Client: My target is a DUF6998 domain-containing protein from Flavobacteriia: MREELEVLFGAIETLKDKYKQHNKKFTLDGKLVGDVGEVLVAESYGLTLYGDNNHTHDGFVTGCKDKQIQIKASFNKYFYFTKDLERKPKYFIAIQLRQDGSFEEIYNGTGELVFNKSCSHLPADRKHPYRLSVKKLRELNKSDENVDRICRIKLT

The starting minibinder is: SKERILRAIERMRAILERMLAQAQARAASQEGDGDDDGYDLELHQMMEAYQAMLFLLNLLERQVRAQ

Structure prediction before any mutation:
Amino acid sequence: MREELEVLFGAIETLKDKYKQHNKKFTLDGKLVGDVGEVLVAESYGLTLYGDNNHTHDGFVTGCKDKQIQIKASFNKYFYFTKDLERKPKYFIAIQLRQDGSFEEIYNGTGELVFNKSCSHLPADRKHPYRLSVKKLRELNKSDENVDRICRIKLT
Amino acid sequence: SKERILRAIERMRAILERMLAQAQARAASQEGDGDDDGYDLELHQMMEAYQAMLFLLNLLERQVRAQ
Repeated sequence: MREELEVLFGAIETLKDKYKQHNKKFTLDGKLVGDVGEVLVAESYGLTLYGDNNHTHDGFVTGCKDKQIQIKASFNKYFYFTKDLERKPKYFIAIQLRQDGSFEEIYNGTGELVFNKSCSHLPADRKHPYRLSVKKLRELNKSDENVDRICRIKLT
Repeated sequence: SKERILRAIERMRAILERMLAQAQARAASQEGDGDDDGYDLELHQMMEAYQAMLFLLNLLERQVRAQ
């Protein structure tokens, strides 16, 4: 038991060191997958992340604060939301994580497009969490209507 | 030692894989047929946490083996 836990905490410290510029805690709780996703997306799309969860958005394009982004990550087939349906992010990036450290871009576009295509059928007074499928978002990502996107930066 | 660390990683992986498989089996027995309510959010959060911990172990293992 002790040795197994030491290994897991050691892996956390490795991750904190590698991504220390993003100042994420990587706590062993329900927020862990979010922290992992945020640092991977920030590296791939050139984002500055907010340090706490007081914002509708998780960060913005570095050098362009007008482009505010909410990030969702999952190893599975659904993304879960706890926000009011009236609060859509300006930009939304959803990724599916792989156990090998890679990820797939499931959706990259405006929050308005996602809301209009995937959430408009939901009651306006909804008080419970909702979810969006990877399958539906992947199709929306390919749509001709998805024209306002965040550019991925080139890696050297 | 490297071998001791790698064996500890494998023991922790086995624990997490067993816990994940049990959570996945419970999730599969529920009728989640869309975007409506009626899904177990806590169960899905547990699954995501176990998968993220396995992701961390995979990163650590690669680093240890590269030394």

Where do they meet?

Consultant: The binder's second helix lies along a hydrophobic target surface that includes L8, A11, I12, L15, L32, V33, V36 and F75, bordered by polar S74, N76 and Q99. Its first helix sits by target E3, E4 and V7, and its loop reaches toward Y80 and R131. All structures and binding effects here are computed, not measured.

Client: In the binder, D35 pairs with target K136, E48 hydrogen-bonds to S74, N76 and the F75 backbone, and L56 rests on I12, L15 and L32. Do D35→P, E48→D and L56→E push predicted affinity up or down?

Consultant: Far down, and the complex can no longer be modelled reliably. Aspartate may be too short for those hydrogen bonds, and E56 would bury a charge, but their effects can't be separated.

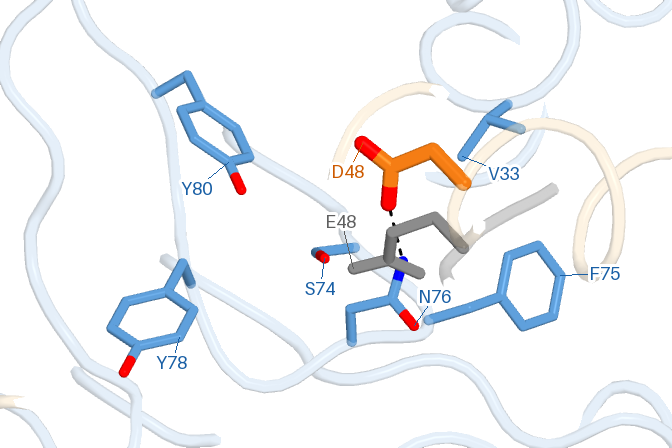
E48→D near target S74, F75 and N76, with the old side chain gray, the new one orange and target residues blue. Each close-up shows one of several predicted models, with close polar atoms joined by dashes; the discussion ignores those that don't recur across predictions.

Client: A52 touches target L32 and V33, and R62 hydrogen-bonds to the D100 backbone. Should I prioritize A52→L with R62→T?

Consultant: No, predicted binding falls. L52 adds contact with F75, but T62 has no lasting partner. The lost hydrogen bond may matter, or leucine's shape may fit poorly.

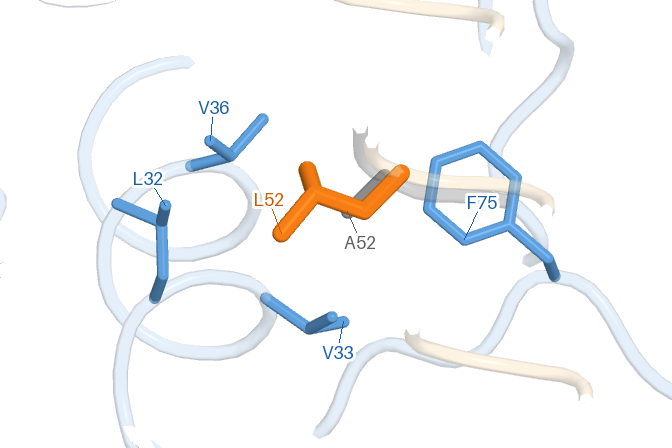
A52→L beside target L32, V33, V36 and F75.

Client: My colleague expects D35→N, E48→I and L60→H to bind more poorly than the parent, our best design so far. L60 lies on target V7 and A11, while D35 and E48 make the polar contacts I described. Is that true?

Consultant: The prediction agrees, by a wide margin, and offers no dependable binding arrangement. Isoleucine cannot make glutamate's side-chain hydrogen bonds, a plausible cause, though the other substitutions could contribute.

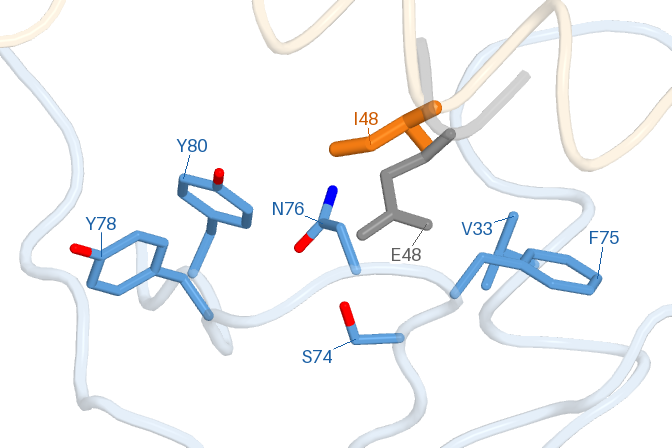
E48→I near target V33, S74, F75 and N76.

Client: M12 touches target E4, Q51 contacts F75 and hydrogen-bonds to N76 and Q99, and L59 grazes L15. What do M12→F, Q51→N and L59→F do to affinity?

Consultant: They raise it in the prediction, so this design becomes the parent. F12 adds L8, N51 keeps F75 and bonds to Q99 through its side chain, and F59 spreads over T14, L15 and K18. The rings probably cover more nonpolar surface, though the credit belongs to the set.

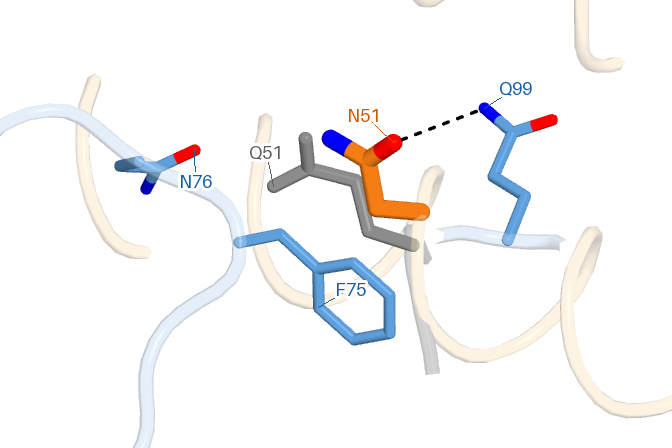
Q51→N among target F75, N76 and Q99.

Client: In this parent, E31 forms a salt bridge with target K77, and L54 leans on Q99. Tag E31→A with L54→G as better, worse or tie.

Consultant: Predicted to be much worse. The salt bridge disappears, and G54 hardly reaches Q99. Glycine also tends to destabilize helices, so it may loosen the main binding helix.

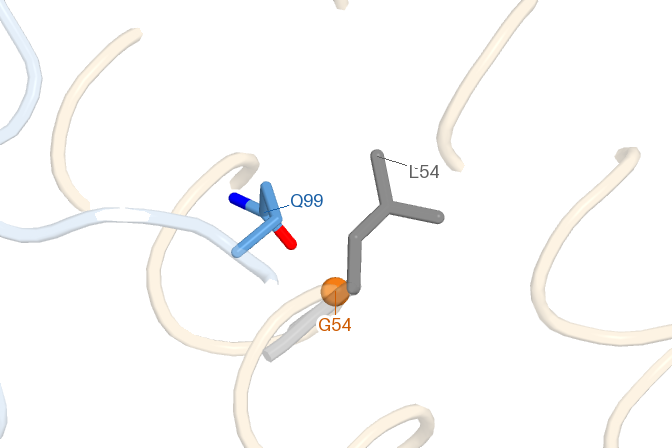
L54→G beside target Q99.

Client: Here A52 touches target L32, and M53 touches L8. In your opinion, which way do A52→I and M53→R move affinity?

Consultant: Up, by the prediction, making this the new parent. I52 contacts L32, V33, V36 and F75, while R53 still lies against L8, presumably through its nonpolar stem. Fuller packing at 52 may help, but leucine there was part of a weaker design, so shape or the accompanying substitution probably matters too.

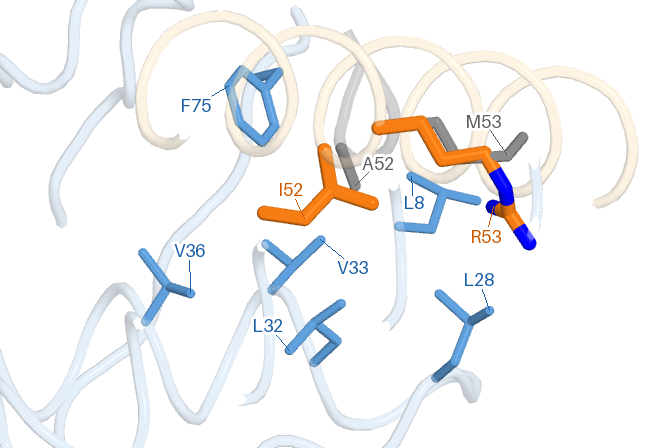
A52→I and M53→R against target L8, L32, V33, V36 and F75.

Client: I15 just brushes target E4, and E17 has no regular partner. Are I15→R and E17→Q worth prioritizing?

Consultant: Not particularly. Predicted binding is about unchanged, and the parent stays. R15 forms a salt bridge with E4, while Q17 remains free. An exposed charge pair may gain little over contact with water.

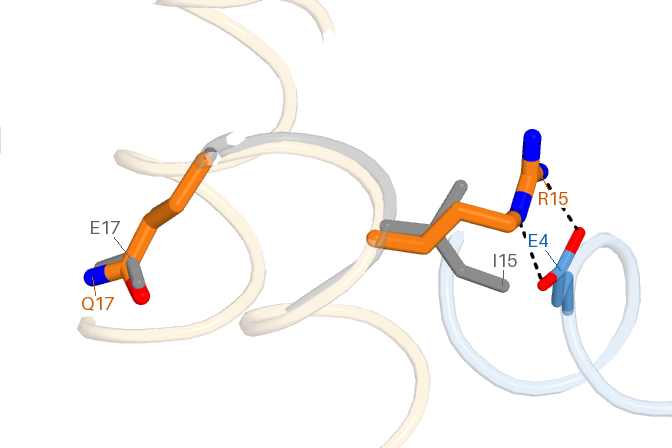
I15→R and E17→Q, with target E4.

Client: L41 rests on target Y80, L60 on V7 and A11, and I15 is still by E4. Is my colleague justified in thinking I15→R, L41→Y and L60→Y weaken binding?

Consultant: No, modelled binding is comparable. R15 again pairs with E4, Y41 stays on Y80, and Y60 adds G10. Binder L56 loses contact with L8, which might offset any gain.

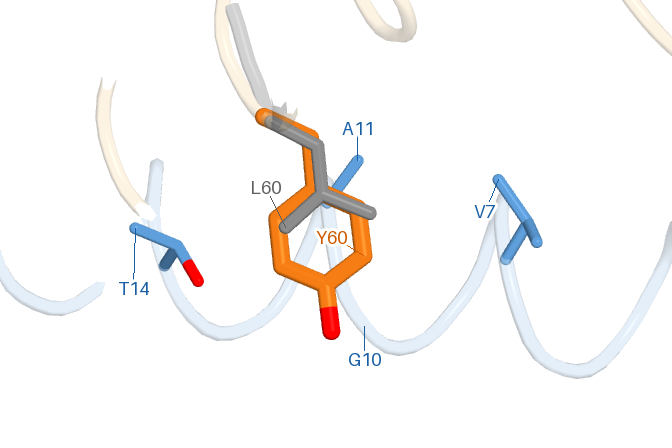
L60→Y over target V7, G10 and A11.

Client: A8 touches target E3, L41 touches Y80, and E42 makes no consistent contact. How do A8→V, L41→Y and E42→A affect affinity?

Consultant: Predicted affinity holds steady. V8 adds V7, Y41 keeps Y80, and A42 stays clear of the target. These look like tolerant positions outside the core.

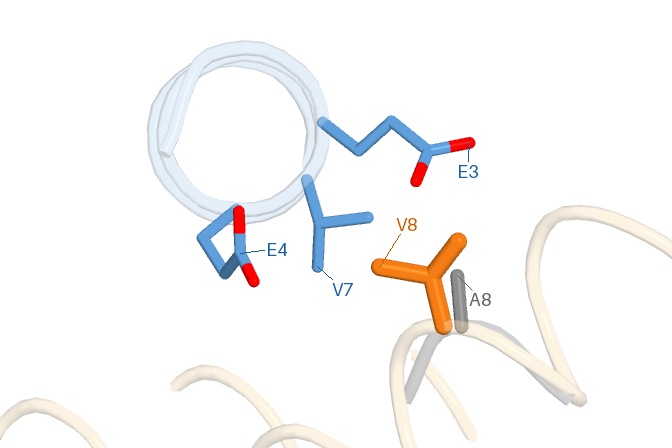
A8→V near target E3 and V7.

Client: I5 has no stable target contact, A8 sits on E3, and D40 skims Y80. Better, worse or tie for I5→T, A8→V and D40→L?

Consultant: A predicted tie. T5 stays off the target, V8 again reaches V7, and L40 only grazes Y80 and R131, probably burying too little to matter.

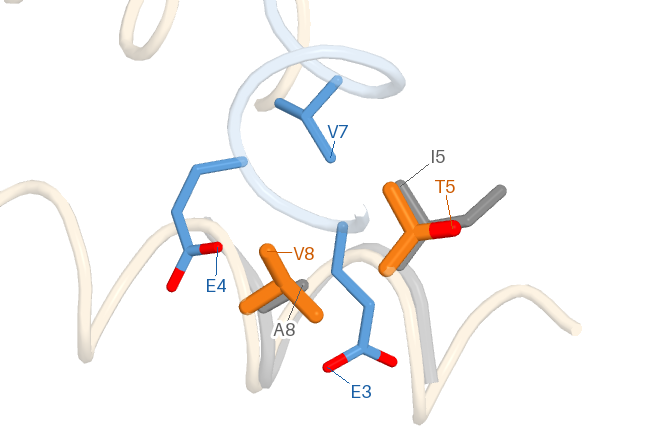
A8→V and I5→T, with target E3, E4 and V7.

Client: D40 is at the edge of target Y80, L54 lies on Q99, and F59 covers T14, L15 and K18. Do you see D40→P, L54→R and F59→L sending affinity up or down?

Consultant: Down, as computed, so they are dropped. P40 still skims Y80 and R54 keeps Q99, but L59 no longer reaches K18. That fits a preference for the ring at 59, although proline may also disturb the loop.

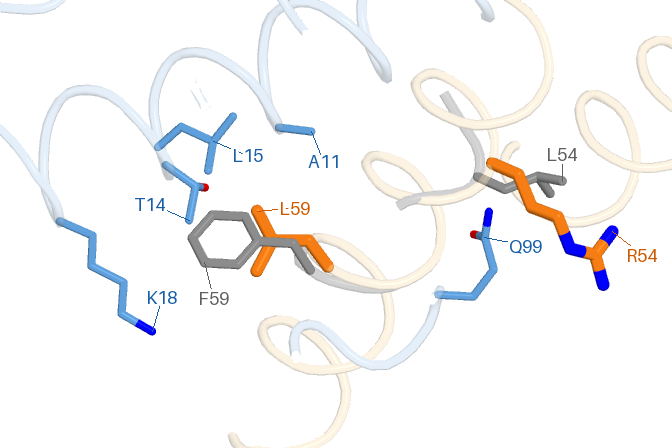
F59→L and L54→R, with target T14, L15, K18 and Q99.

Client: L56 now nestles against target L8, A11 and I12, and Q63 touches T14. Should L56→A with Q63→I be a priority?

Consultant: No, predicted binding drops sharply, and the binder's placement becomes uncertain. Alanine would likely leave a cavity in the hydrophobic core, though I63 can't be cleared of blame.

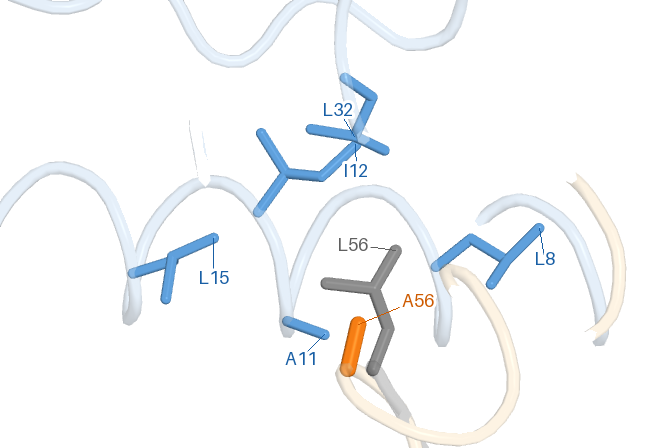
L56→A laid onto the parent's pose, near target L8, A11 and I12.

Client: N51 contacts target F75 and bonds to Q99, R53 lies on L8, and E17 is free. My colleague suspects E17→Q, N51→Q and R53→M bind more poorly than the parent. Do they?

Consultant: Yes, according to the prediction. Q51 regains its bond to N76 and holds Q99 through its own backbone, M53 keeps L8, and Q17 has no steady partner. Since E17→Q appeared in a tie, the reversions at 51 and 53 are likelier causes, but the contacts don't show why.

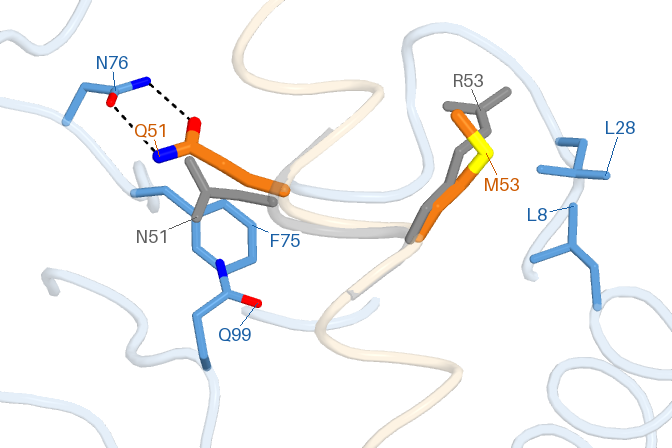
N51→Q and R53→M, with target L8, F75, N76 and Q99.

Client: R11 pairs with target E3, F12 lies on E4 and L8, and L56 on L8, A11 and I12. What happens to affinity with R11→Y, F12→M and L56→V?

Consultant: It is predicted to fall steeply. Y11 trades the salt bridge for contact with E4, M12 swaps L8 for V7, and V56 touches A11 and L15 but loses L8 and I12. Valine may be too short, consistent with the other replacements at 56, though none came alone.

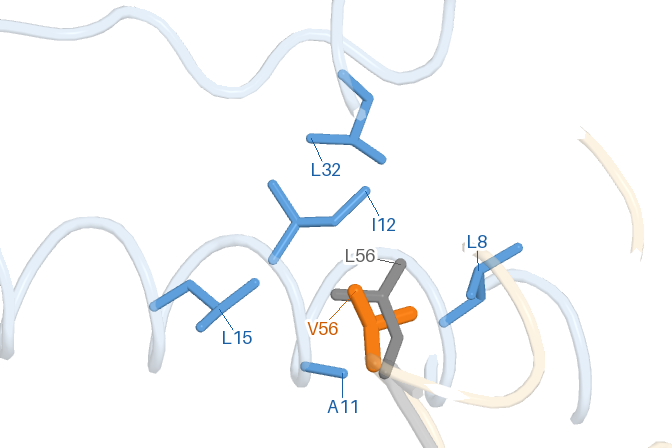
L56→V among target L8, A11, I12 and L15.

Client: Take L41 on target Y80, and L60 on V7 and A11. What tag would you give L41→Y and L60→Y by themselves?

Consultant: Tie, in predicted binding. Y41 keeps Y80 and Y60 adds G10, while binder L56 again loses L8. The result is similar with or without I15→R, suggesting that its salt bridge adds little.

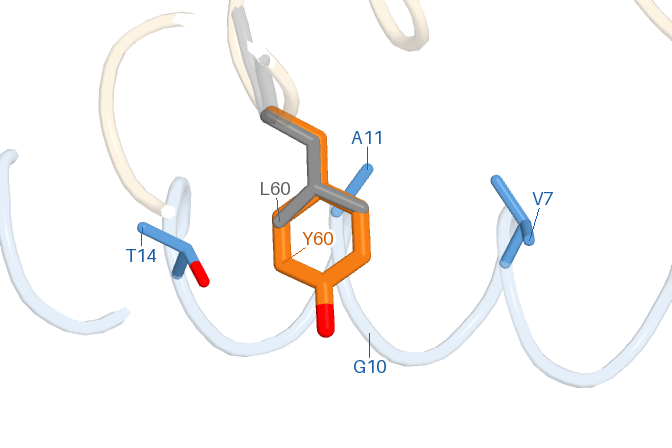
L60→Y beside target V7, G10 and A11.

Client: R4 forms a salt bridge with target E3, and F12 contacts E4 and L8. Would R4→M and F12→L nudge affinity up or down?

Consultant: Neither direction, the prediction suggests. M4 scarcely meets E3, while L12 preserves both contacts. That salt bridge seems dispensable, and position 12 apparently needs no ring.

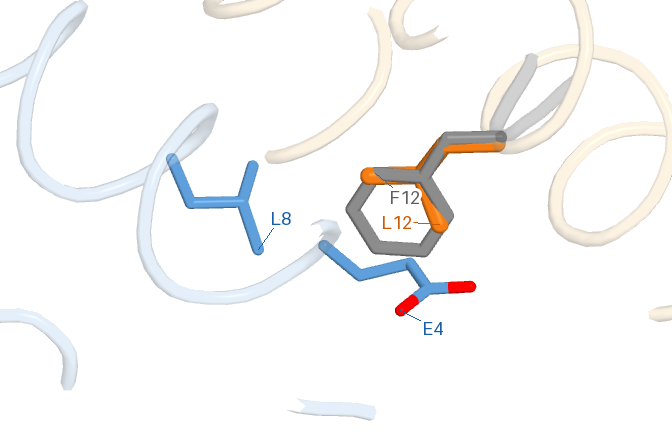
F12→L against target E4 and L8.

Client: Which design comes out best overall?

Consultant: The standing parent, carrying M12→F, Q51→N, A52→I, M53→R and L59→F. It has a confidently modelled interface and is predicted to bind better than the start: SKERILRAIERFRAILERMLAQAQARAASQEGDGDDDGYDLELHQMMEAYNIRLFLLNFLERQVRAQ

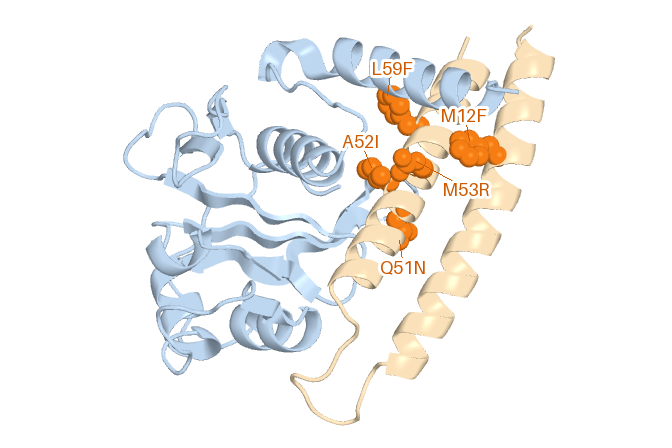
The final complex, with the target pale blue, the binder pale orange and side chains that differ from the start as orange spheres.

Client: So what does this target want from a binder?

Consultant: The predictions favor a second helix with well-fitted hydrophobic side chains: isoleucine at 52 against target L32, V33, V36 and F75, leucine at 56 against L8, A11 and I12, and phenylalanine at 59 over T14, L15 and K18. Binder F55, never varied, also packs against V36 and F75.

Around that core, they favor binder E48 bonding to target S74 and the F75 backbone, N51 bonding to Q99, R53 on L8, and R62 reaching the D100 backbone. Leucine or phenylalanine serves at 12, and leucine or tyrosine at 41 and 60. Extra salt bridges to the target's E4 bring no clear predicted gain.

They argue against shrinking or charging position 56, shortening or removing the acid at 48, and combining glycine at 54 with loss of the E31 salt bridge. Because the substitutions came in groups, each single-position preference remains an inference.